The nanobody covers a patch of large ribosomal subunit protein bL27 made of a glycine-containing loop and the short strands beside it, where hydrophobic side chains lie among positively charged ones. All structures and binding effects described here are predictions drawn from modelled interfaces, and none has been measured.

Target sequence: MAHKKAGGSKARQKSRVAGKRLGVKVGSGQKITTGSIIIRQRGRNIAPGPGARLGRDFTIFAAREGKVAFKTKLGKKYVSVS

Starting nanobody: QVQLAESGGGLVQPGGSLRLSCSASGGISGIDLMGWYRQAPGKQRELVASINSDRSGTTNYADSVKGRFTISRDNVEKRVYLEMNNLKPEDTAVYYCNAFKNLTHYWGQGTQVTVSS

Predicted structure:
């Protein structure tokens, strides 16, 4: 327990990594380039659609240049880049 | 859930200025982005400007408004503003405030902006 001295800090979160804050990073209609991060998420809350790819940490990023669109189809939410 | 109220629209001459305001209330925790879209008759709704609700405050603008419009926010009250300068007839539209939360777009009722002599 060398790095855990949390006598007074009982709800301290340990998962924060610089530059890895969760959330949607770009909105519908925004132009982005290949490799741009669209969403950082913990699980598969939104799926990648055409022009987007899912990374192993569930980040969704652009696979091509284009405009971002968030869509719902058959109750399933996904994001595309066209 | 999220409720949005816009104000500041109106009639203005070409070259004029307007300032739109939007406040968010209700379930405002967890909003990822806020911004402005517009829709002219017979056209699709288009993004005008957006601002990330995180600490970065990253902004984005449609090419047609860059250098003329400025989006800003009040971090405390979940309020966004759109300063519109050098307005042109092609800026005529209903302007909608938007909040994006839980992968869902929430929309205000819209405010009319008309740029005409």
């Amino acid at each position: 327990m060398a790095h855990k001295k949390a006598g007074g800090s009982k709800a301290r979160q340990k998962s924060r990594v610089a530059g890895k804050r969760l959330g949607v990073k770009v909105g519908s209609g925004q132009k982005i380039t290949t490799g741009s991060i669209i969403i950082r998420q913990r699980g598969r809350n939104i799926a990648p659609g055409p022009g987007a790819r899912l990374g192993r940490d569930f980040t969704i990023f652009a696979a091509r240049e284009g405009k971002v669109a968030f869509k719902t189809k058959l109750g399933k939410k996904y994001v595309s880049v066209s | 859930q999220v409720q949005l109220a816009e104000s500041g629209g109106g009639l203005v001459q070409p070259g004029g200025s307007l300032r739109l305001s939007c406040s968010a209330s209700g379930g405002i925790s967890g909003i990822d982005l806020m911004g402005w879209y517009r829709q002219a008759p017979g056209k699709q709704r288009e993004l005008v400007a957006s601002i990330n609700s995180d600490r970065s405050g990253t902004t984005n603008y449609a090419d047609s408004v860059k250098g003329r419009f400025t989006i800003s926010r009040d971090n405390v009250e979940k309020r966004v503003y759109l300063e519109m300068n050098n307005l042109k007839p092609e800026d005529t539209a209903v302007y909608y405030c938007n909040a994006f939360k839980n992968l869902t777009h929430y929309w205000g009722q819209g405010t009319q902006v008309t740029v005409s002599s």

Residues are numbered sequentially along each chain, not by an antibody scheme. Each step makes one or more replacements in the parent sequence, meaning the best design so far, and is judged against it.

Q: Does Asn52Ser, in the nanobody's CDR2, leave binding intact?

A: No, it is predicted to impair binding. Asn52 hydrogen-bonds to the backbone of target Lys25, whereas the serine variant has no reliable modelled position on the target. The shorter side chain may be unable to keep that bond in this setting. The starting design remains the parent sequence.

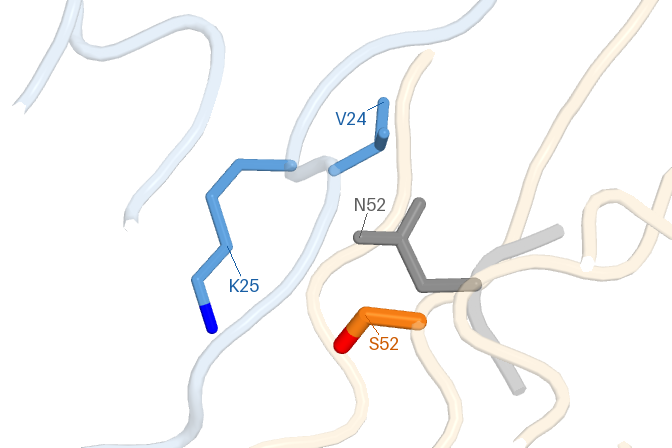
Asn52Ser beside target Val24 and Lys25, with the old side chain in gray, the new one in orange and target residues in blue. The close-ups each come from a single predicted structure, whose polar contacts are dashed; the discussion ignores those that don't recur across predictions.

Q: Is the variant with Leu103Gln and Thr104Gly, both in CDR3, worse at binding than the parent sequence?

A: Yes, it is predicted to be far worse. Leu103 rests against target Asn45, Ile46 and Lys77, while Thr104 only grazes Lys77. The variant yields no dependable complex. Glutamine makes a hydrophobic contact polar and glycine can loosen a loop, so either could be responsible. Neither is kept.

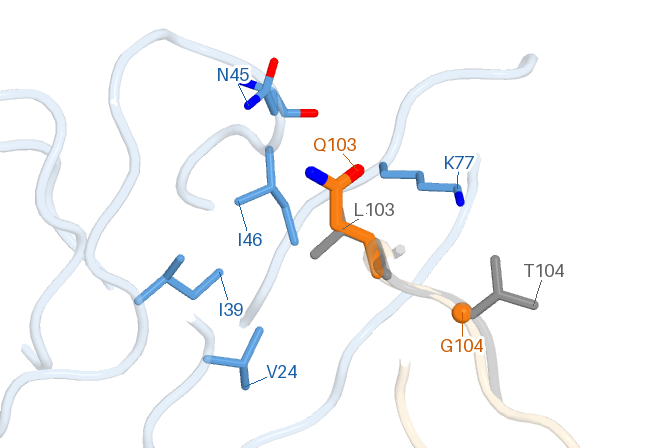
Leu103Gln and Thr104Gly, laid onto the earlier design's pose, with target Val24, Ile39, Asn45, Ile46 and Lys77.

Q: Do Asp32Gly in CDR1 and Arg55Asp in CDR2 damage binding to the target?

A: They do; predicted binding suffers heavily. Asp32 lies against target Val24 and hydrogen-bonds to its backbone, which a glycine has no side chain to do. Arg55 sits near the like charge of target Arg21, so aspartate looks attractive on paper. Yet the variant cannot be placed with confidence, and the two effects cannot be separated. Both are dropped.

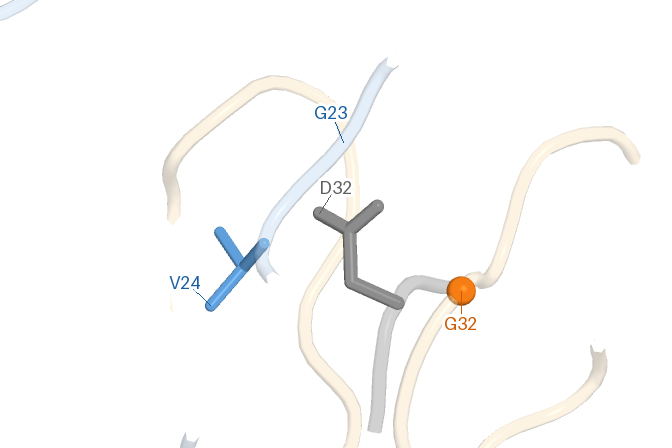
Asp32Gly with target Gly23 and Val24.

Q: Do Arg55Lys in CDR2 and Leu103Trp in CDR3 leave binding intact?

A: Yes, and they are predicted to improve it greatly. Lys55 still places a positive charge near target Arg21. The visible difference is at nanobody position 103. Leucine touches target Asn45, Ile46 and Lys77, whereas tryptophan spreads over Ile39, Ile46, Phe70, Lys77, Tyr78 and Val79, and hydrogen-bonds to Thr72 and the backbone of Lys71. Nanobody His105 loses its bond to target Ser28.

A broad ring with a hydrogen-bond donor plausibly suits this largely hydrophobic patch, although this step alone cannot divide the credit. The double variant becomes the parent sequence.

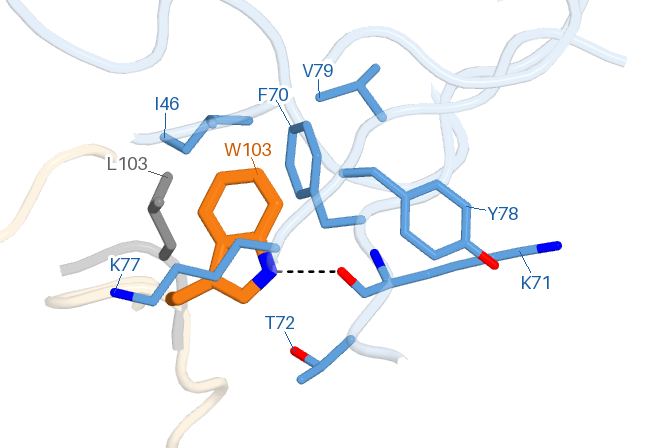
Leu103Trp with target Ile46, Phe70, Lys71, Thr72, Lys77, Tyr78 and Val79.

Q: Is the variant with Leu33Phe in CDR1 and Phe100Tyr in CDR3 a weaker binder than the parent sequence?

A: Yes, much weaker in the prediction. Leu33 contacts target Val24 and Val26, and Phe100 contacts target Val24 and Phe70. With both enlarged, no convincing binding arrangement emerges. Crowding around Val24 is one possible reason, but neither replacement is isolated here. The parent sequence stands.

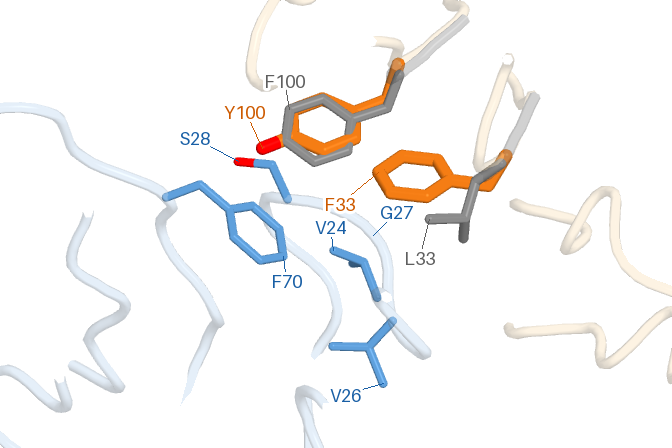
Leu33Phe and Phe100Tyr with target Val24, Val26, Gly27, Ser28 and Phe70.

Q: Do Asp32His in CDR1 and Ser50Arg in CDR2 harm binding?

A: They do; modelled binding drops sharply. In the parent sequence, Asp32 leans on target Val24, and Ser50 just brushes target Gly27 and Gln30. The variant's position on the target is uncertain. Both replacements add bulk and shift the charge in the positive direction, which may sit poorly against a loop bearing arginine and lysine. Neither goes forward.

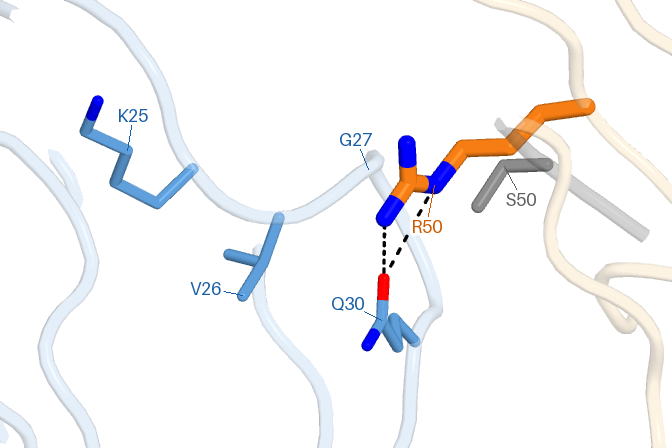
Ser50Arg with target Lys25, Val26, Gly27 and Gln30.

Q: Does binding survive Thr104Val, in CDR3, unharmed?

A: No, it is predicted to be severely impaired. Neither threonine nor valine makes a lasting contact with the target, so direct contacts do not explain the result. Elsewhere, nanobody Asn52 loses its bond to the target Lys25 backbone, and Trp103 trades target Tyr78 for Val24. Nanobody Asn60 and Asn102 gain hydrogen bonds to target Gln30 and Lys77, respectively. The threonine hydroxyl may help shape CDR3, and Thr104 stays.

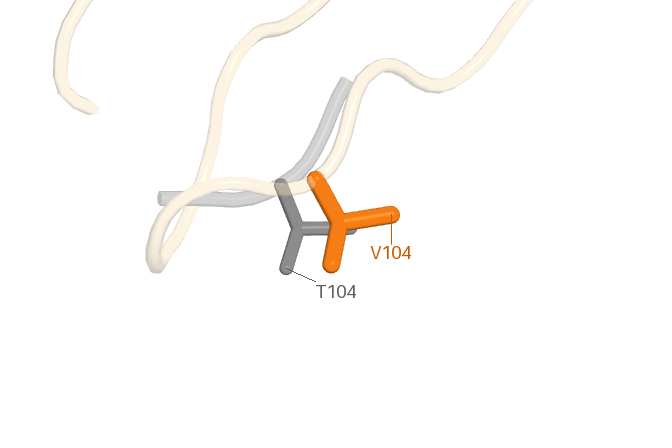
Thr104Val, with no target residue close enough to be drawn.

Q: Does the Asp32Leu variant, altered in CDR1, bind worse than the parent sequence?

A: Yes, far worse by prediction. Leucine might seem a natural partner for target Val24, but it hardly reaches the residue that aspartate rests against. Nanobody Leu33 also loses target Val26, Phe100 loses Val24, and Asn52 loses its bond to the Lys25 backbone. Trp103 gains contact with target Val24 and a bond to the Tyr78 backbone, evidently without compensating. Aspartate may help seat CDR1 against this basic loop, and it is retained.

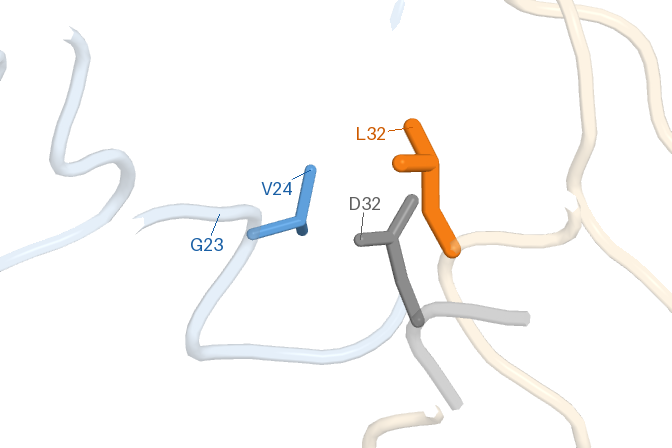
Asp32Leu with target Gly23 and Val24.

Q: Does Leu33Phe on its own damage binding to the target?

A: It does; predicted binding suffers badly. Leucine contacts target Val24 and Val26, while phenylalanine keeps Val24, leaves Val26 and reaches Gly27, Ser28 and Phe70. Nanobody Phe100 loses target Val24, and Asn60 gains a hydrogen bond to target Gln30. Touching more of the target is not enough here, perhaps because the ring covers polar backbone without offering it a partner. The parent sequence is unchanged.

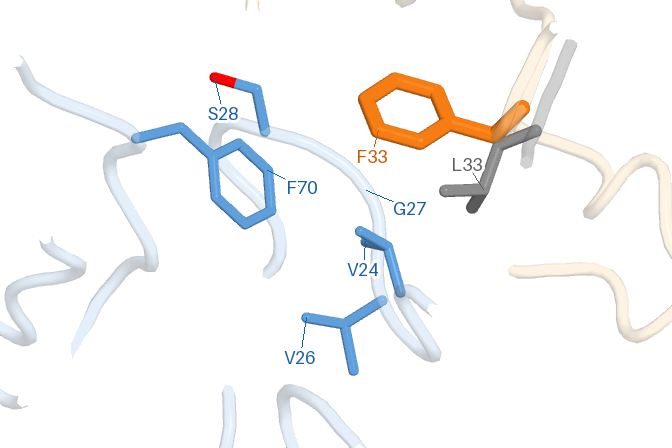
Leu33Phe with target Val24, Val26, Gly27, Ser28 and Phe70.

Q: Does Leu33Tyr, at the same CDR1 position, leave binding intact?

A: Yes, and it improves predicted binding. In place of leucine's contacts with target Val24 and Val26, tyrosine lies against Val24, Gly27 and Phe70 and hydrogen-bonds to the backbone of Ser28. Nanobody Phe100 loses target Val24, just as it does with phenylalanine at 33.

The two aromatic variants differ only by a hydroxyl, which suggests that the ring pays off when it can also satisfy the target's backbone. Tyr33 joins the parent sequence.

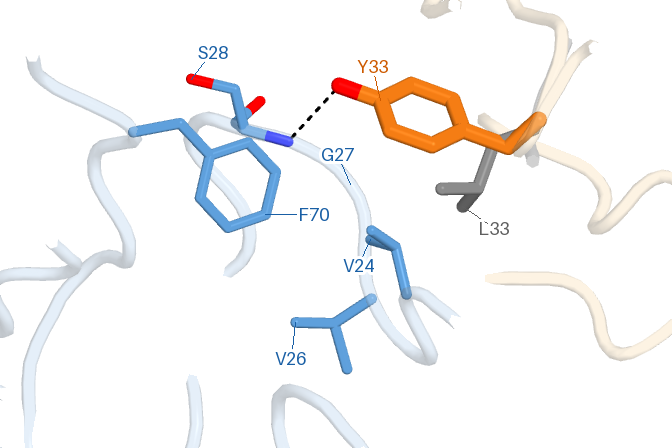
Leu33Tyr with target Val24, Val26, Gly27, Ser28 and Phe70.

Q: Is the variant with Tyr33Phe in CDR1 and Phe100Arg in CDR3 worse at binding than the parent sequence?

A: Yes, it is computed to be much worse. Phenylalanine at 33 lacks the hydroxyl that bonds to the target Ser28 backbone, and arginine at 100 puts a charge where a ring meets target Phe70. No trustworthy complex is found. Either replacement could contribute, and both are discarded.

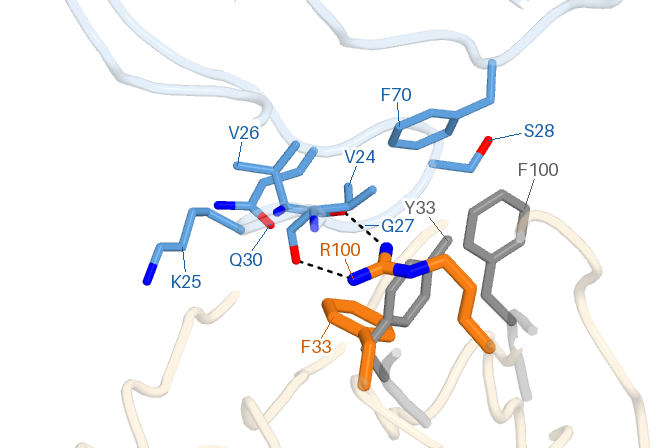
Tyr33Phe and Phe100Arg with target Val24, Lys25, Val26, Gly27, Ser28, Gln30 and Phe70.

Q: Does Phe100Trp, in CDR3, hurt binding?

A: It does; the predicted loss is large. Tryptophan contacts target Phe70 as phenylalanine does, but nanobody Tyr33 loses its own contact with Phe70 and Trp103 loses target Val79. All of these nanobody rings gather around the same target residue, so the larger one probably displaces its neighbours. Phe100 stays.

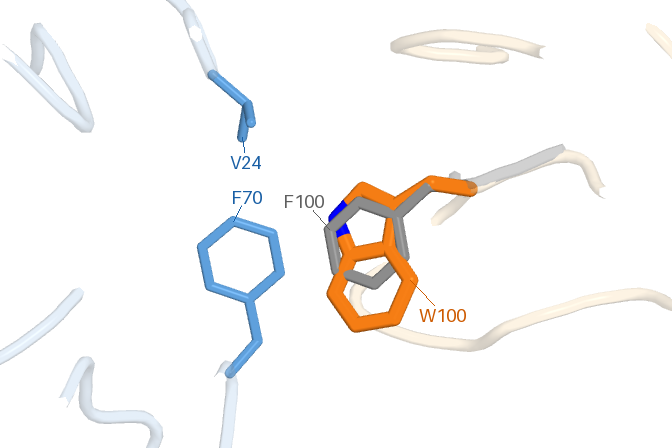
Phe100Trp with target Val24 and Phe70.

Q: Do Asp32Thr and Tyr33Asn, side by side in CDR1, preserve binding?

A: No, they are predicted to weaken it greatly. Threonine only skims target Val24, where aspartate sits against it. Asparagine makes slight contact with target Gly27, giving up tyrosine's packing and its bond to the Ser28 backbone. Nanobody Trp103 exchanges target Val79 for Val24, and Asn102 gains a bond to target Lys77. The pair seems to leave the target loop poorly covered, though each replacement's share is unknown. Neither is adopted.

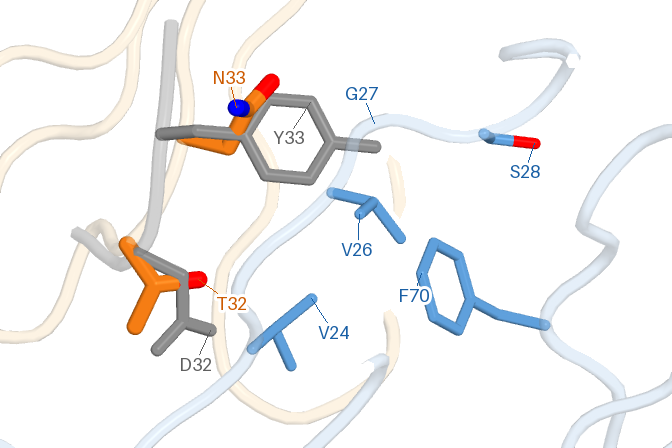
Tyr33Asn and Asp32Thr with target Val24, Val26, Gly27, Ser28 and Phe70.

Q: Is the Asn52Ser variant, made now in the current parent sequence, a worse binder than that parent?

A: No, it is predicted to be better. Asparagine bonds to the backbone of target Lys25, while serine bonds to that of Val24. Nearby, nanobody Leu47 gains contact with target Gly27, Ser50 hydrogen-bonds to the Gly27 backbone, and Asp54 meets target Leu22.

The same replacement is unfavourable in the starting design, which lacks Tyr33, Lys55 and Trp103. Perhaps a shorter side chain lets CDR2 settle closer only once the rest of the interface is anchored. Ser52 is carried forward.

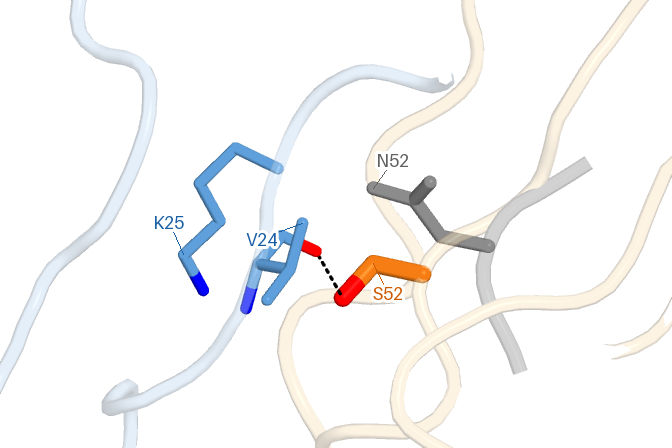
Asn52Ser with target Val24 and Lys25.

Q: Do Tyr33Arg in CDR1 and Asn102Asp in CDR3 damage binding to the target?

A: They do; modelled binding suffers greatly. Asp102 turns asparagine's hydrogen bond with target Lys77 into a salt bridge. Arg33, however, touches target Val26 and Gly27 and gives up tyrosine's hold on Val24, Phe70 and the Ser28 backbone. Nanobody Leu47 and Ser50 lose target Gly27, and Ser52 loses its bond to Val24. Whatever the salt bridge offers appears to be outweighed, though it is not tested alone. The parent sequence stands.

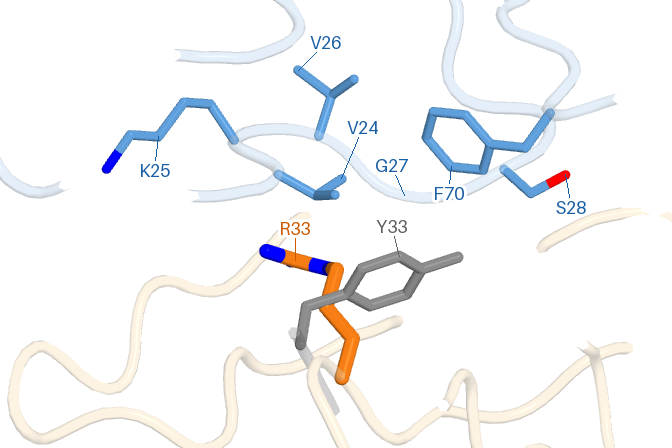
Tyr33Arg with target Val24, Lys25, Val26, Gly27, Ser28 and Phe70.

Q: Does Ser50Gln, in CDR2, leave binding intact?

A: No, the prediction is a major impairment. Serine hydrogen-bonds to the backbone of target Gly27, whereas glutamine merely presses against that residue. Nanobody Leu47, Ser52 and Asp54 also lose their contacts with target Gly27, Val24 and Leu22, respectively. The longer side chain likely props this face of the nanobody away from the loop. Ser50 is kept.

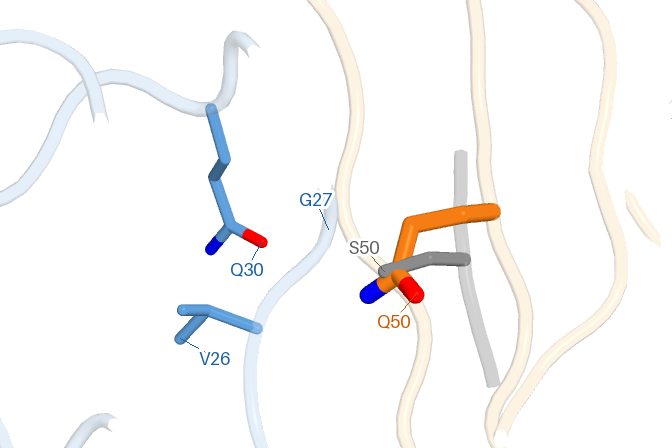
Ser50Gln with target Val26, Gly27 and Gln30.

Q: Is the Trp103Leu variant, with the original CDR3 residue restored, worse at binding than the parent sequence?

A: Yes, it is expected to be far worse. Tryptophan spans target Ile39, Ile46, Phe70, Lys77, Tyr78 and Val79 and bonds to the Lys71 backbone. With leucine, the complex cannot be modelled reliably. Lys55 is still present, so this step isolates the tryptophan and supports its role as an anchor. Trp103 remains.

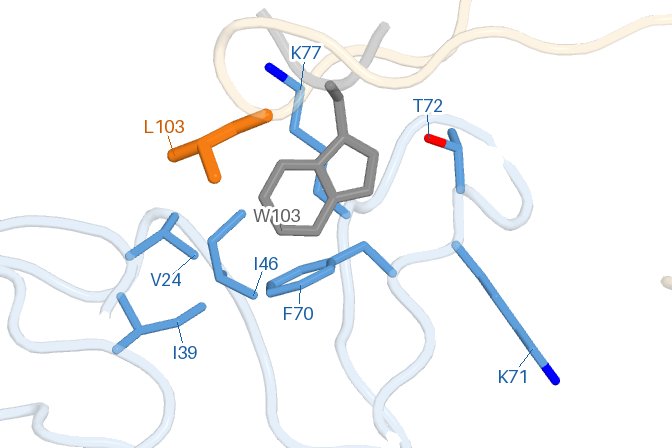
Trp103Leu with target Val24, Ile39, Ile46, Phe70, Lys71, Thr72 and Lys77.

Q: Do Asp32Asn in CDR1 and Phe100Asp in CDR3 compromise binding?

A: They do; predicted binding falls steeply. Asp32 rests on target Val24 and Phe100 on target Phe70, and the variant finds no well-defined position. Asparagine keeps the shape at 32 but removes the charge, while aspartate at 100 puts a charge into an aromatic cluster. The latter looks more disruptive, but that is an inference. Neither is kept.

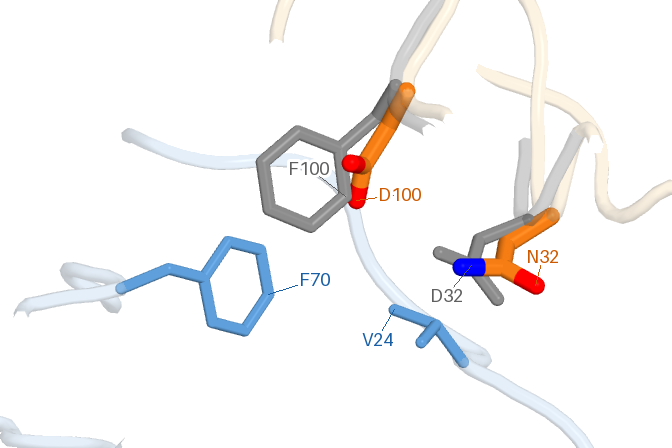
Asp32Asn and Phe100Asp, laid onto the earlier design's pose, with target Val24 and Phe70.

The best design overall carries Leu33Tyr, Asn52Ser, Arg55Lys and Leu103Trp. It is predicted to bind far better than the starting nanobody, and its interface is modelled with confidence.

Final nanobody: QVQLAESGGGLVQPGGSLRLSCSASGGISGIDYMGWYRQAPGKQRELVASISSDKSGTTNYADSVKGRFTISRDNVEKRVYLEMNNLKPEDTAVYYCNAFKNWTHYWGQGTQVTVSS

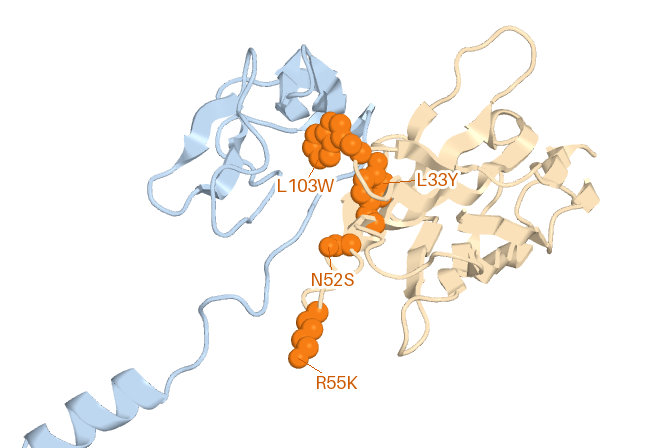
The whole final complex, with the target in pale blue, the nanobody in pale orange and the side chains that differ from the start as orange spheres.

Q: What does this target want from a binder?

A: The predictions favor an aromatic cluster around target Phe70. Tryptophan at nanobody position 103 covers the hydrophobic patch and bonds to the target's backbone, phenylalanine fits at 100, and tyrosine at 33 combines a ring with a hydroxyl for the target Ser28 backbone.

Along the target loop they favor small polar side chains: aspartate at 32, serine at 50 and, with the other retained replacements present, serine at 52. In the final model, nanobody Asp54 forms a salt bridge with target Lys25, and Asn102 bonds to target Lys77. Framework residues also take part, with Tyr37 bonding to the target Ser28 backbone and Leu47, Asn60 and Tyr61 meeting target Gln30.

The predictions argue against a ring without a hydroxyl at 33, extra bulk at 50 or 100, and leucine at 32 or 103. They also disfavor valine for Thr104, even though that position has no lasting contact with the target.